User: What is the target, and where does the binder sit?

Reply: It is a histidine kinase from Cyanobacteriota, possibly just one domain. The binder, a nanobody, lies across several strands, with helical and loop residues alongside. Every structure and shift in binding here comes from computation, not measurement.

User: The target sequence is: MSIPCQIVVEGNPAIIYASRNGAPDKVRRILKPFLGKFCQEREAAGEYHDTPECLVAQIVVRFGFEICEDDFSNLKVSMTYDPNAEYIYSVESDLTVQVWIPEEEYRQNPALGLKGCRLLPEEGWKID

The starting nanobody, our first reference, is: EVQLVESGGGLVQAGGSLRLSCVASGITLDGHITAWYRQPPGNERDWVATIKDSFLNYADSVKGRFTVSRDNAKNTLYLQMNSLEPEDTATYYCWDSKEFIWGQGTLVTVSS

In silico complex, binder last:
Amino acid sequence: MSIPCQIVVEGNPAIIYASRNGAPDKVRRILKPFLGKFCQEREAAGEYHDTPECLVAQIVVRFGFEICEDDFSNLKVSMTYDPNAEYIYSVESDLTVQVWIPEEEYRQNPALGLKGCRLLPEEGWKID
Amino acid sequence: EVQLVESGGGLVQAGGSLRLSCVASGITLDGHITAWYRQPPGNERDWVATIKDSFLNYADSVKGRFTVSRDNAKNTLYLQMNSLEPEDTATYYCWDSKEFIWGQGTLVTVSS
């Protein structure tokens, strides 16, 4: 049951790749509570803006612990999109997450990124 | 209150054109991912097109015939539909990604 995915964060070019457990129900279960906590912790500290770099690092740590404990090669960070991703998650600056499905155009040219994908609106979410 | 209201649907002959509009109120669409979907009679809702800024993507079935655009000053999303075919008959809906809301829909009927 290997469903690979990628996570991208607005404002940072890094692409987080997970080789398994990338379906929306599983990724949402991990990311939504984490993003809520991330937002609360920044507000409590008096910070108004998260850096994309800090968010990328924290997602890698959280995702790695929840998704890839069995095999360290299941999680990668890259500057290039992977043609095998079945889902892509875009995390926006307000922590809204959109879910995208790669189309054939993406598979032929992964450098298109989200431009080669269709939006899956029923699967996205925002923090409360 | 946030609302999306579609308009511009109607009856058109095959080969014809229509331009649909989706006017947003209570929310500013600038910077949002917005999209058009359609629901043919008796079928499920299908993706048509997505737009964010200059980023555009289309379903294969409409590429080359449909154009999505957005006028941020008018807070309006558009769908220009050309070379319409009977299979394009559907209720067309707009969607906004930040509020996760649908419009009420506008019916397009393409007759042969």
């Amino acid at each position: 049951m290997s469903i690979p995915c990628q996570i991208v964060v607005e404002g940072n070019p890094a692409i987080i790749y997970a080789s398994r457990n990338g379906a929306p129900d599983k990724v949402r279960r991990i990311l939504k509570p984490f993003l809520g906590k991330f937002c609360q912790e920044r507000e409590a500290a008096g910070e108004y803006h998260d850096t994309p770099e800090c968010l990328v690092a924290q997602i890698v740590v959280r995702f790695g612990f929840e998704i890839c404990e069995d095999d360290f090669s299941n999680l990668k960070v890259s500057m290039t999109y992977d043609p095998n991703a079945e889902y892509i998650y875009s995390v926006e600056s307000d922590l809204t997450v959109q879910v995208w499905i790669p189309e054939e155009e993406y598979r032929q040219n992964p450098a298109l990124g989200l431009k080669g994908c269709r939006l899956l609106p029923e699967e996205g979410w925002k923090i409360d | 209150e946030v609302q999306l209201v579609e308009s511009g649907g109607g009856l058109v002959q095959a080969g014809g054109s229509l331009r649909l509009s989706c006017v947003a109120s209570g929310i500013t669409l600038d910077g949002h991912i917005t999209a058009w979907y359609r629901q043919p009679p008796g079928n499920e809702r299908d993706w048509v097109a997505t737009i964010k800024d200059s980023f555009l993507n289309y379903a294969d079935s409409v590429k080359g015939r449909f154009t999505v655009s957005r006028d941020n000053a008018k807070n309006t999303l558009y769908l220009q539909m050309n070379s319409l075919e009977p299979e394009d008959t559907a209720t067309y809906y707009c969607w906004d990604s930040k509020e996760f809301i649908w419009g009420q829909g506008t019916l397009v009927t393409v007759s042969s």

Numbering runs sequentially along each chain, not by an antibody scheme, and changes are always the binder's. The first step puts leucine in place of Ile33 in CDR1 and lysine in place of Thr50 in CDR2. Both originals rest on the target's Trp100. How would you characterise the outcome?

Reply: Greatly impaired predicted binding, with no reliable placement on the target. A long, charged lysine may fit poorly beside that ring, though leucine could also be responsible.

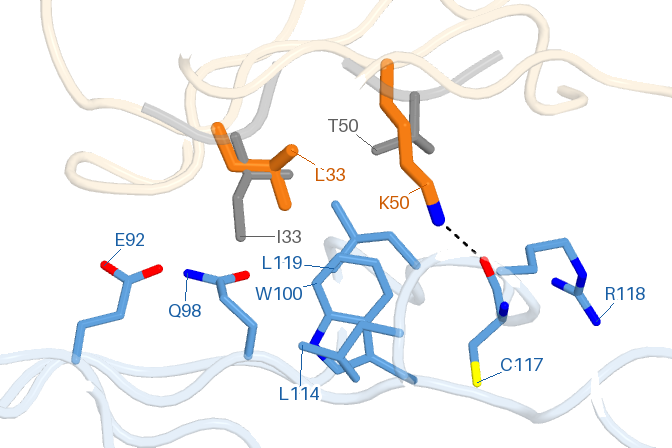
Leu33 and Lys50 near the target's Gln98, Trp100 and Leu119, with old side chains gray, new ones orange and target residues blue. The close-ups each come from a single predicted structure, whose polar contacts are dashed; some don't hold up in repeat predictions, and the text doesn't count them.

User: In CDR2, arginine goes in place of Lys52, which grazes the target's Glu10, and leucine in place of Phe55, which lies against its Trp100, Leu114 and Lys115. How does binding change?

Reply: It erodes sharply in the prediction, and no dependable complex emerges. Branched leucine might fill that patch badly, or arginine's broader tip might crowd its neighbours.

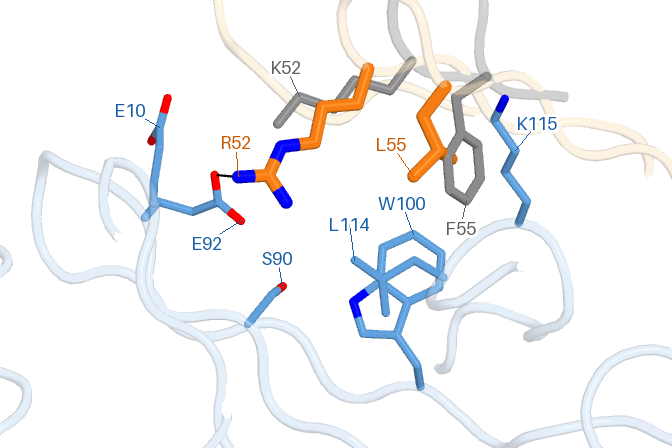
Arg52 and Leu55 near the target's Glu10, Glu92, Trp100 and Leu114.

User: Take leucine in place of Phe55 again, with threonine in place of Asn57, a CDR2 residue that hydrogen-bonds to the target's backbone at Lys115 and Cys117. Does affinity go up or down?

Reply: Far down, as modelled, with the binder's position uncertain. Leu55 is common to two large drops, which casts suspicion on it without isolating it.

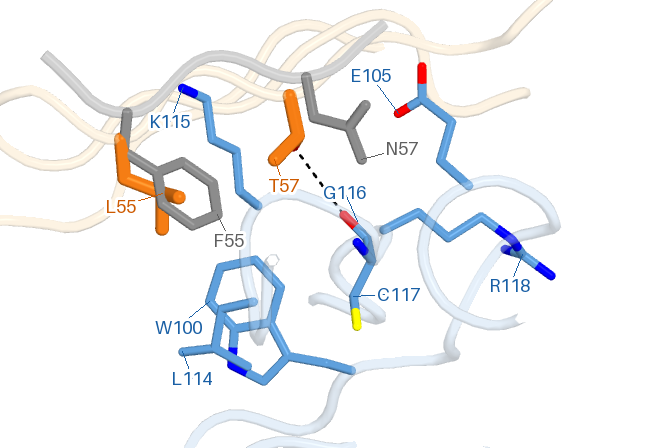
Leu55 and Thr57 near the target's Trp100, Lys115 and Cys117.

User: Briefly, what about threonine in place of Asn57 with phenylalanine in place of Trp95, which meets the target's Leu119 and Pro121 from CDR3?

Reply: Little predicted effect, so the reference stays. Phe95 keeps both contacts, while Thr57 only brushes the target's Lys115 and Cys117. Those hydrogen bonds seem dispensable here, pointing further toward Leu55 in the previous step.

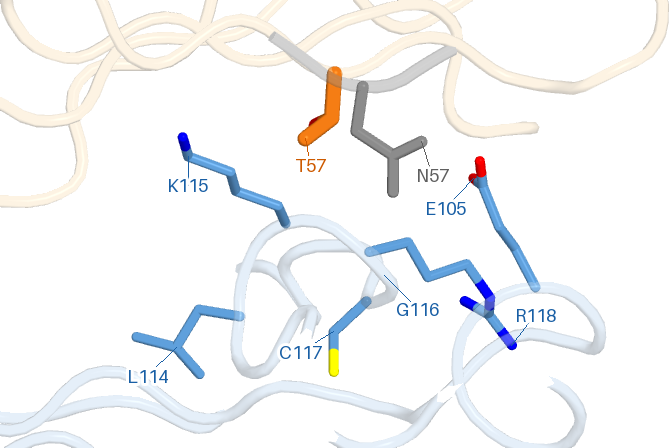
Thr57 beside the target's Lys115 and Cys117.

User: In CDR3, histidine goes in place of Lys98, which forms salt bridges with the target's Glu92 and Asp94. Methionine goes in place of Phe100, which touches the target's Thr96 and Gly124 through Lys126. What is the outcome?

Reply: Essentially unchanged predicted binding, and neither is kept. His98 hydrogen-bonds to the target's Asp94, and Met100 retains all but the Thr96 contact. The binder's Lys52 now pairs with the target's Glu92, perhaps compensating for the lost bridges.

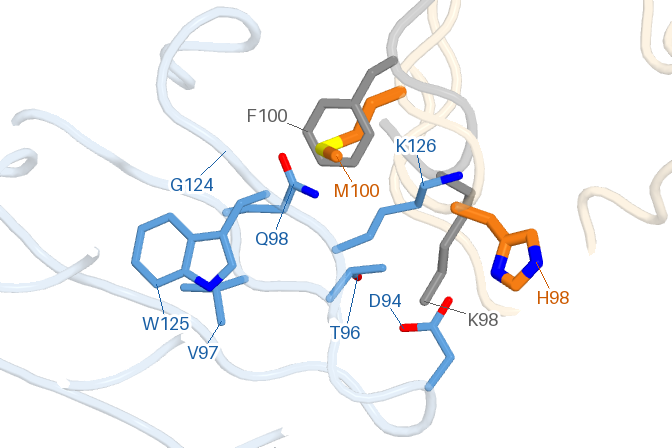
His98 and Met100 near the target's Asp94 and Gly124 through Lys126.

User: Next is methionine in place of Phe55, against the target's Trp100, Leu114 and Lys115, and alanine in place of Ser97, whose CDR3 backbone hydrogen-bonds to the target's Gln98. What happens to binding?

Reply: It gets a predicted boost, and this becomes the reference. Both residues keep their predecessors' contacts, and the binder's Lys52 gains a salt bridge to the target's Glu92. Flexible methionine may settle better into the patch, and a backbone bond needs no serine hydroxyl, but the credit cannot be divided.

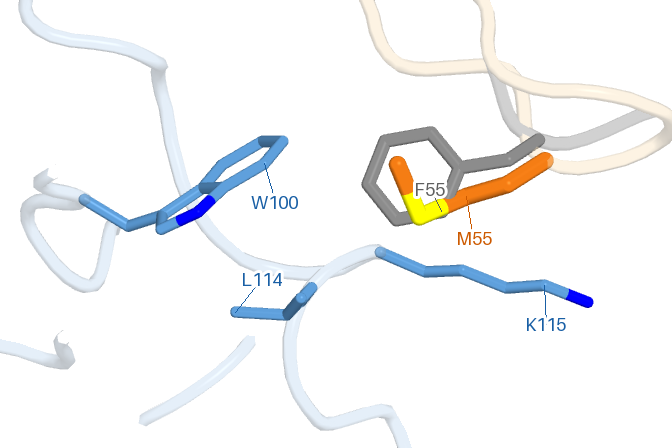
Met55 against the target's Trp100, Leu114 and Lys115.

User: Consider aspartate in place of Ser54, a CDR2 residue without steady target contact, and glutamine in place of Phe100, now against the target's Gly124, Trp125 and Lys126. Which way does affinity move?

Reply: Up, by prediction, and both are carried forward. Asp54 makes no lasting contact and Gln100 touches only the target's Gly124, so the contacts don't explain the gain. A polar side chain may simply suit that loop.

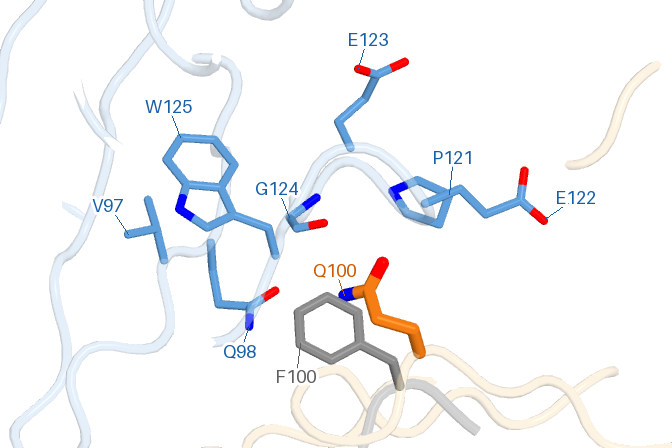
Gln100 beside the target's loop from Pro121 to Trp125.

User: And serine in place of Ala97, against the target's Gln98, with arginine in place of Lys98, bridged to its Asp94?

Reply: That severely impairs predicted binding, leaving no trustworthy arrangement. Serine was accommodated in the starting design, so arginine is the likelier cause, perhaps through its shape, since the charge is preserved.

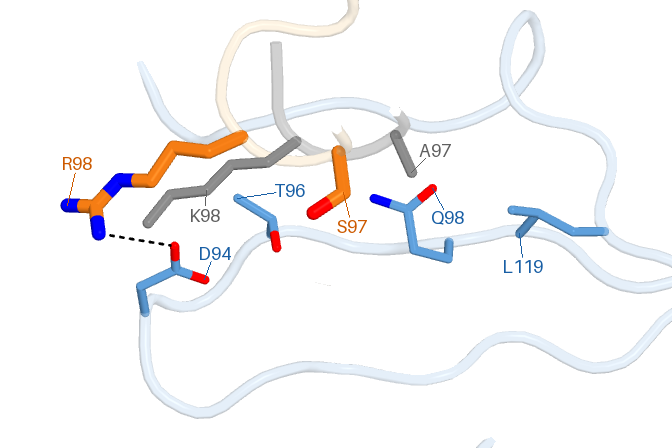
Ser97 and Arg98 near the target's Asp94, Thr96 and Gln98.

User: How would you describe aspartate in place of Asn57, bonded to the target's backbone at Lys115 and Cys117, plus valine in place of Ala97, against its Gln98?

Reply: Much weaker expected binding, without a convincing fit. Aspartate cannot donate hydrogen bonds and could repel backbone carbonyls, while valine may be too wide.

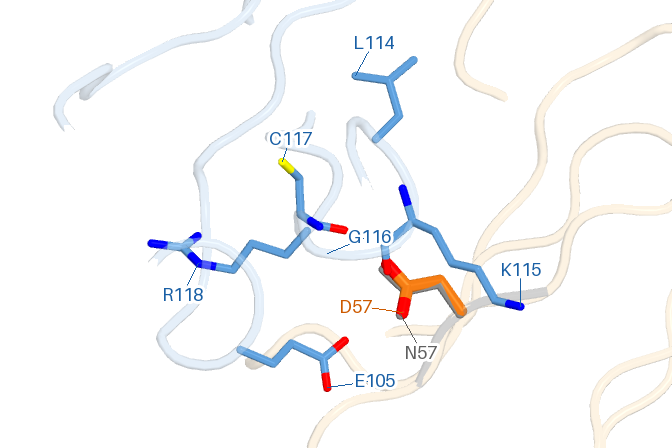
Asp57, laid onto the earlier design's pose, near the target's Lys115 and Cys117.

User: What does binding do with leucine in place of both Ile33, on the target's Trp100, and Asn57, beside its Lys115 and Cys117?

Reply: It falls steeply in the model, which cannot place the binder with confidence. Leu57 gives up the side-chain hydrogen bonds, but Thr57 did so at little cost, so I suspect leucine's shape at one position or both.

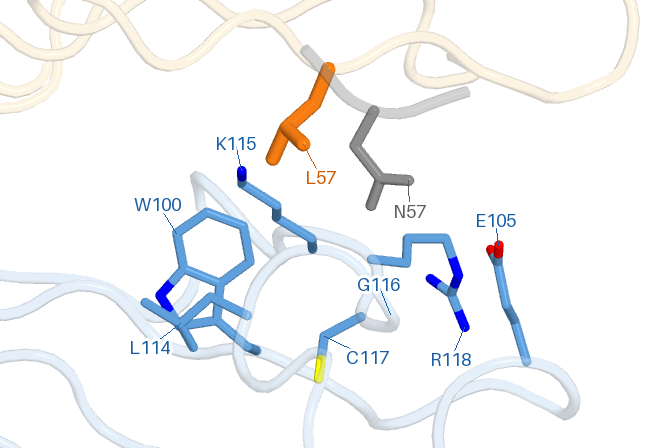
Leu57 near the target's Trp100, Lys115 and Cys117.

User: Now leucine in place of Ile33, on the target's Trp100, comes with asparagine in place of Lys52, bridged to its Glu92. Is affinity higher or lower?

Reply: Predicted to be far lower, with no settled complex. Short, neutral asparagine cannot form that salt bridge, and Leu33 again accompanies a drop. Either could be responsible.

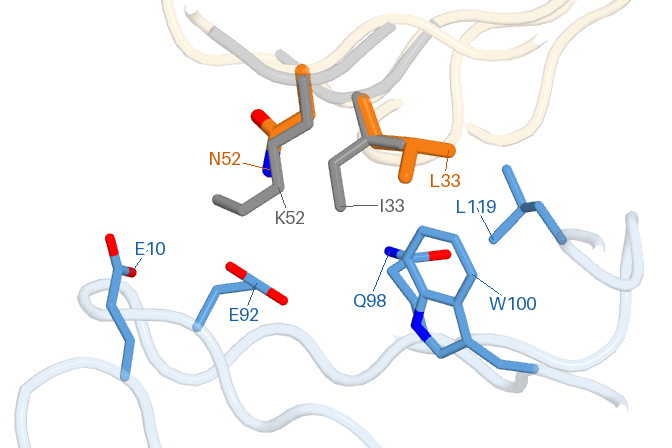
Leu33 and Asn52, laid onto the earlier design's pose, near the target's Glu92, Gln98 and Trp100.

User: In short, what of phenylalanine in place of Met55, on the target's Trp100, Leu114 and Lys115, with arginine in place of Gln100, touching its Gly124?

Reply: Modelled binding suffers badly, and the placement is unreliable. Phe55 was accommodated earlier, so Arg100 looks more suspect, possibly because its charge comes near the target's Lys126.

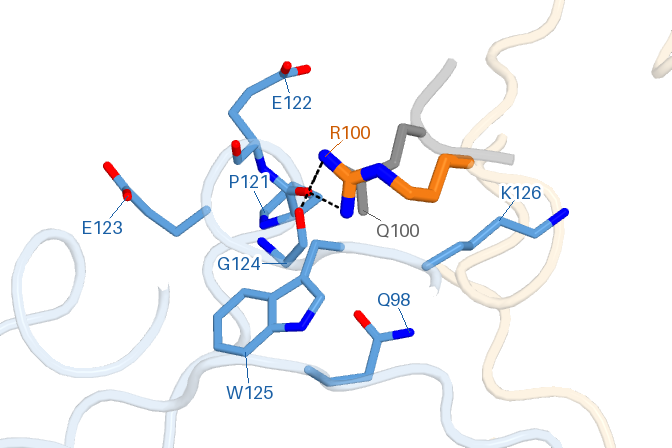
Arg100 near the target's loop from Pro121 to Lys126.

User: In CDR1, threonine goes in place of Ile33, on the target's Trp100, and leucine in place of Thr34, which has no steady target contact. How does that turn out?

Reply: Improved predicted binding, making this the reference. Thr33 still touches the target's Trp100 and adds a hydrogen bond to its Gln98, although Ala97 loses its backbone bond there. The binder's Lys52 reaches the target's Trp100, and Gln100 its Trp125. Threonine plausibly suits this partly polar spot by keeping isoleucine's branching and adding a hydroxyl. Leu34 stays clear of the target but could help indirectly.

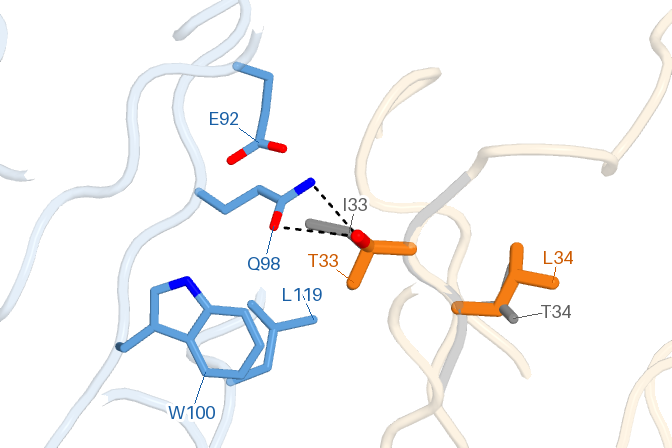
Thr33 and Leu34 with the target's Glu92, Gln98, Trp100 and Leu119.

User: In CDR3, tyrosine goes in place of Ala97, against the target's Gln98, and aspartate in place of Glu99, bridged to its Lys126. What does that do?

Reply: It heavily erodes computed binding, and no credible pose remains. Tyrosine probably overfills the space, while the shorter aspartate may struggle to reach the lysine.

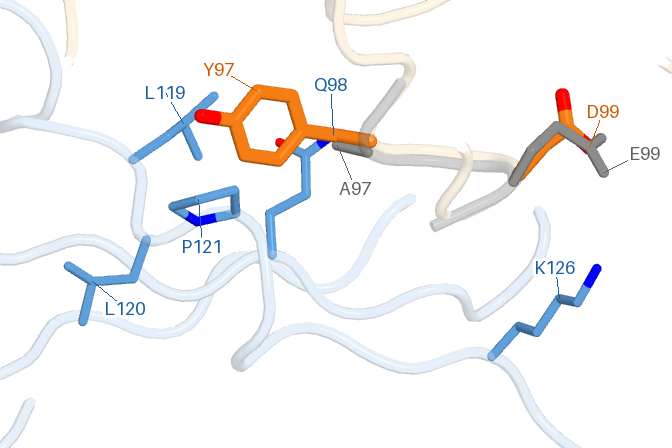
Tyr97 and Asp99 near the target's Gln98, Leu119 and Lys126.

User: Try leucine in place of Thr33, hydrogen-bonded to the target's Gln98, and serine in place of Asn57, now bonded to its backbone at Leu114 and Cys117. Up or down?

Reply: Down, in the prediction. Leu33 touches the target's Gln98, Trp100 and Leu119, and Ser57 its Lys115, but neither keeps the hydrogen bonds. The binder's Lys52 also loses the target's Glu92 and Trp100. New backbone bonds from binder positions 97 and 98 apparently don't make up for this.

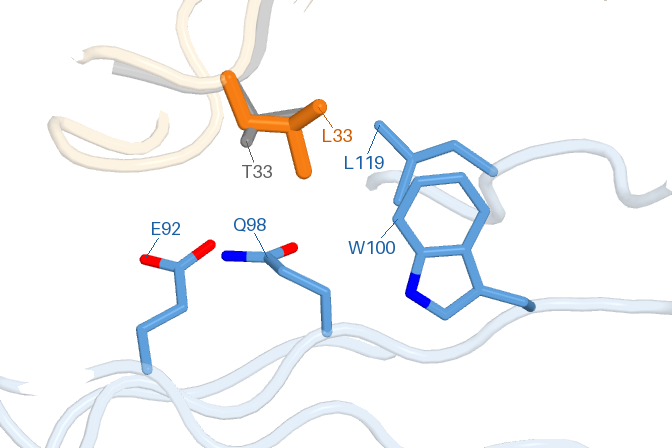
Leu33 among the target's Glu92, Gln98, Trp100 and Leu119.

User: Briefly, isoleucine in place of Asn57, with those same backbone bonds, and serine in place of Glu99, bridged to the target's Lys126?

Reply: No clear predicted effect, so the reference stands. Ile57 lies against the target's Trp100 and Lys115, while Met55 loses touch with that tryptophan. Ser99 holds the target's Lys126 through a backbone hydrogen bond. The new contacts may roughly offset the lost ones.

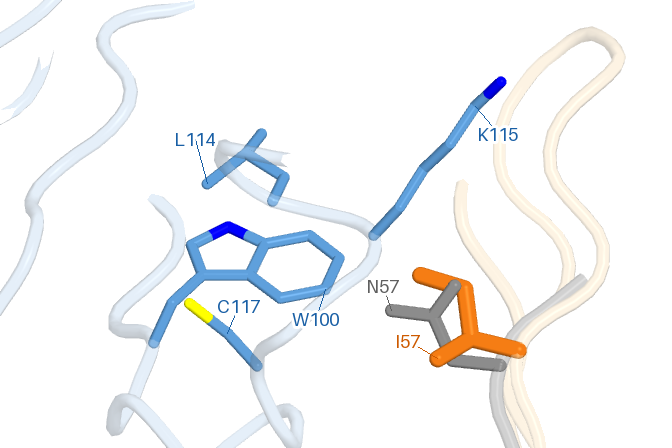
Ile57 near the target's Trp100, Lys115 and Cys117.

User: What is the outcome of leucine in place of both Thr50, on the target's Trp100 and Leu119, and Trp95, spanning its Pro121, Glu122 and Glu123?

Reply: Greatly impaired binding, as computed. Leu50 keeps both contacts, but Leu95 reaches only the target's Pro121. The binder's Thr33, Ala97 and Gln100 also lose the target's Trp100, Gln98 and Trp125, respectively. Since Phe95 was tolerated, a flat ring may matter there, though Leu50 could also be wedging the surfaces apart.

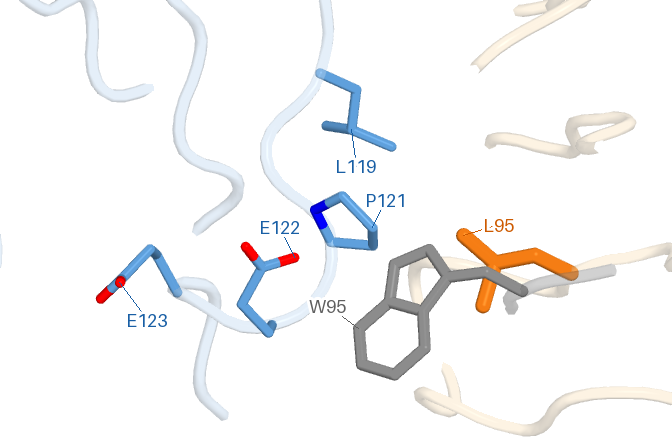
Leu95 near the target's Leu119 and Pro121 through Glu123.

User: How does binding respond to valine in place of Thr50, on the target's Trp100 and Leu119, and leucine in place of Ala97, against its Gln98?

Reply: It is predicted to weaken greatly, with no dependable placement. Valine is about threonine's size, so crowding by Leu97 seems likelier, although the lost hydroxyl may matter.

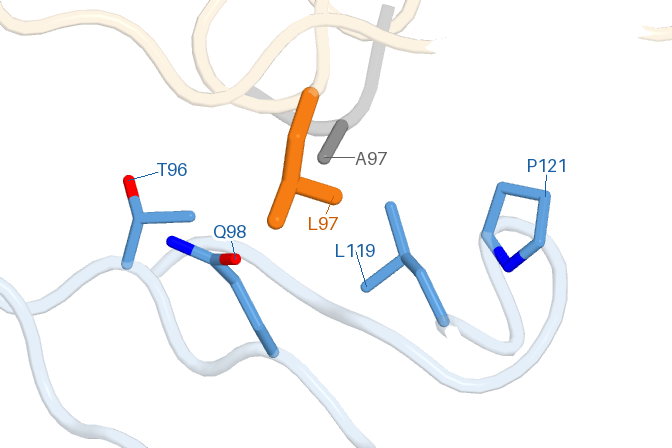
Leu97 near the target's Thr96, Gln98, Leu119 and Pro121.

User: Which design comes out best overall?

Reply: The one carrying Thr33, Leu34, Asp54, Met55, Ala97 and Gln100. It is predicted to bind far better than the start, with a confidently modelled interface.

Its sequence is: EVQLVESGGGLVQAGGSLRLSCVASGITLDGHTLAWYRQPPGNERDWVATIKDDMLNYADSVKGRFTVSRDNAKNTLYLQMNSLEPEDTATYYCWDAKEQIWGQGTLVTVSS

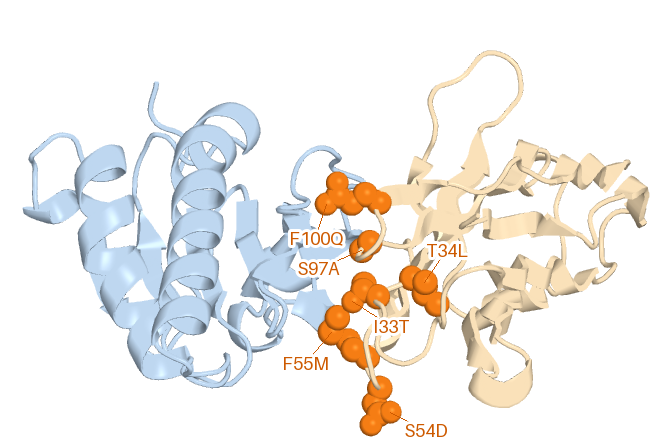
The final complex, with the target pale blue, the binder pale orange and side chains that differ from the start as orange spheres.

User: What does this target want from a binder?

Reply: The predictions favor a close fit around the target's Gln98 and Trp100, from the binder's small polar Thr33 and Thr50, flexible Met55 and compact Ala97. They favor an aromatic ring at binder position 95, joining framework Tyr37 and Trp102 on the target's Pro121, and polar Gln100, which in the final model hydrogen-bonds to the target's backbone at Gly124 and Trp125.

Around these, the binder's Lys52, Lys63, Lys98 and Glu99 pair with the target's Glu92, Glu105, Asp94 and Lys126, respectively. The last two pairings seem replaceable by hydrogen bonds, and binder position 57 accepts threonine or isoleucine as well as asparagine.

The predictions argue against leucine at binder positions 33, 55 or 95, anything bulkier than serine at 97, arginine at 98 or 100, and the replacements tried for Thr50 and Lys52. Every change came paired with another, so these preferences remain inferences.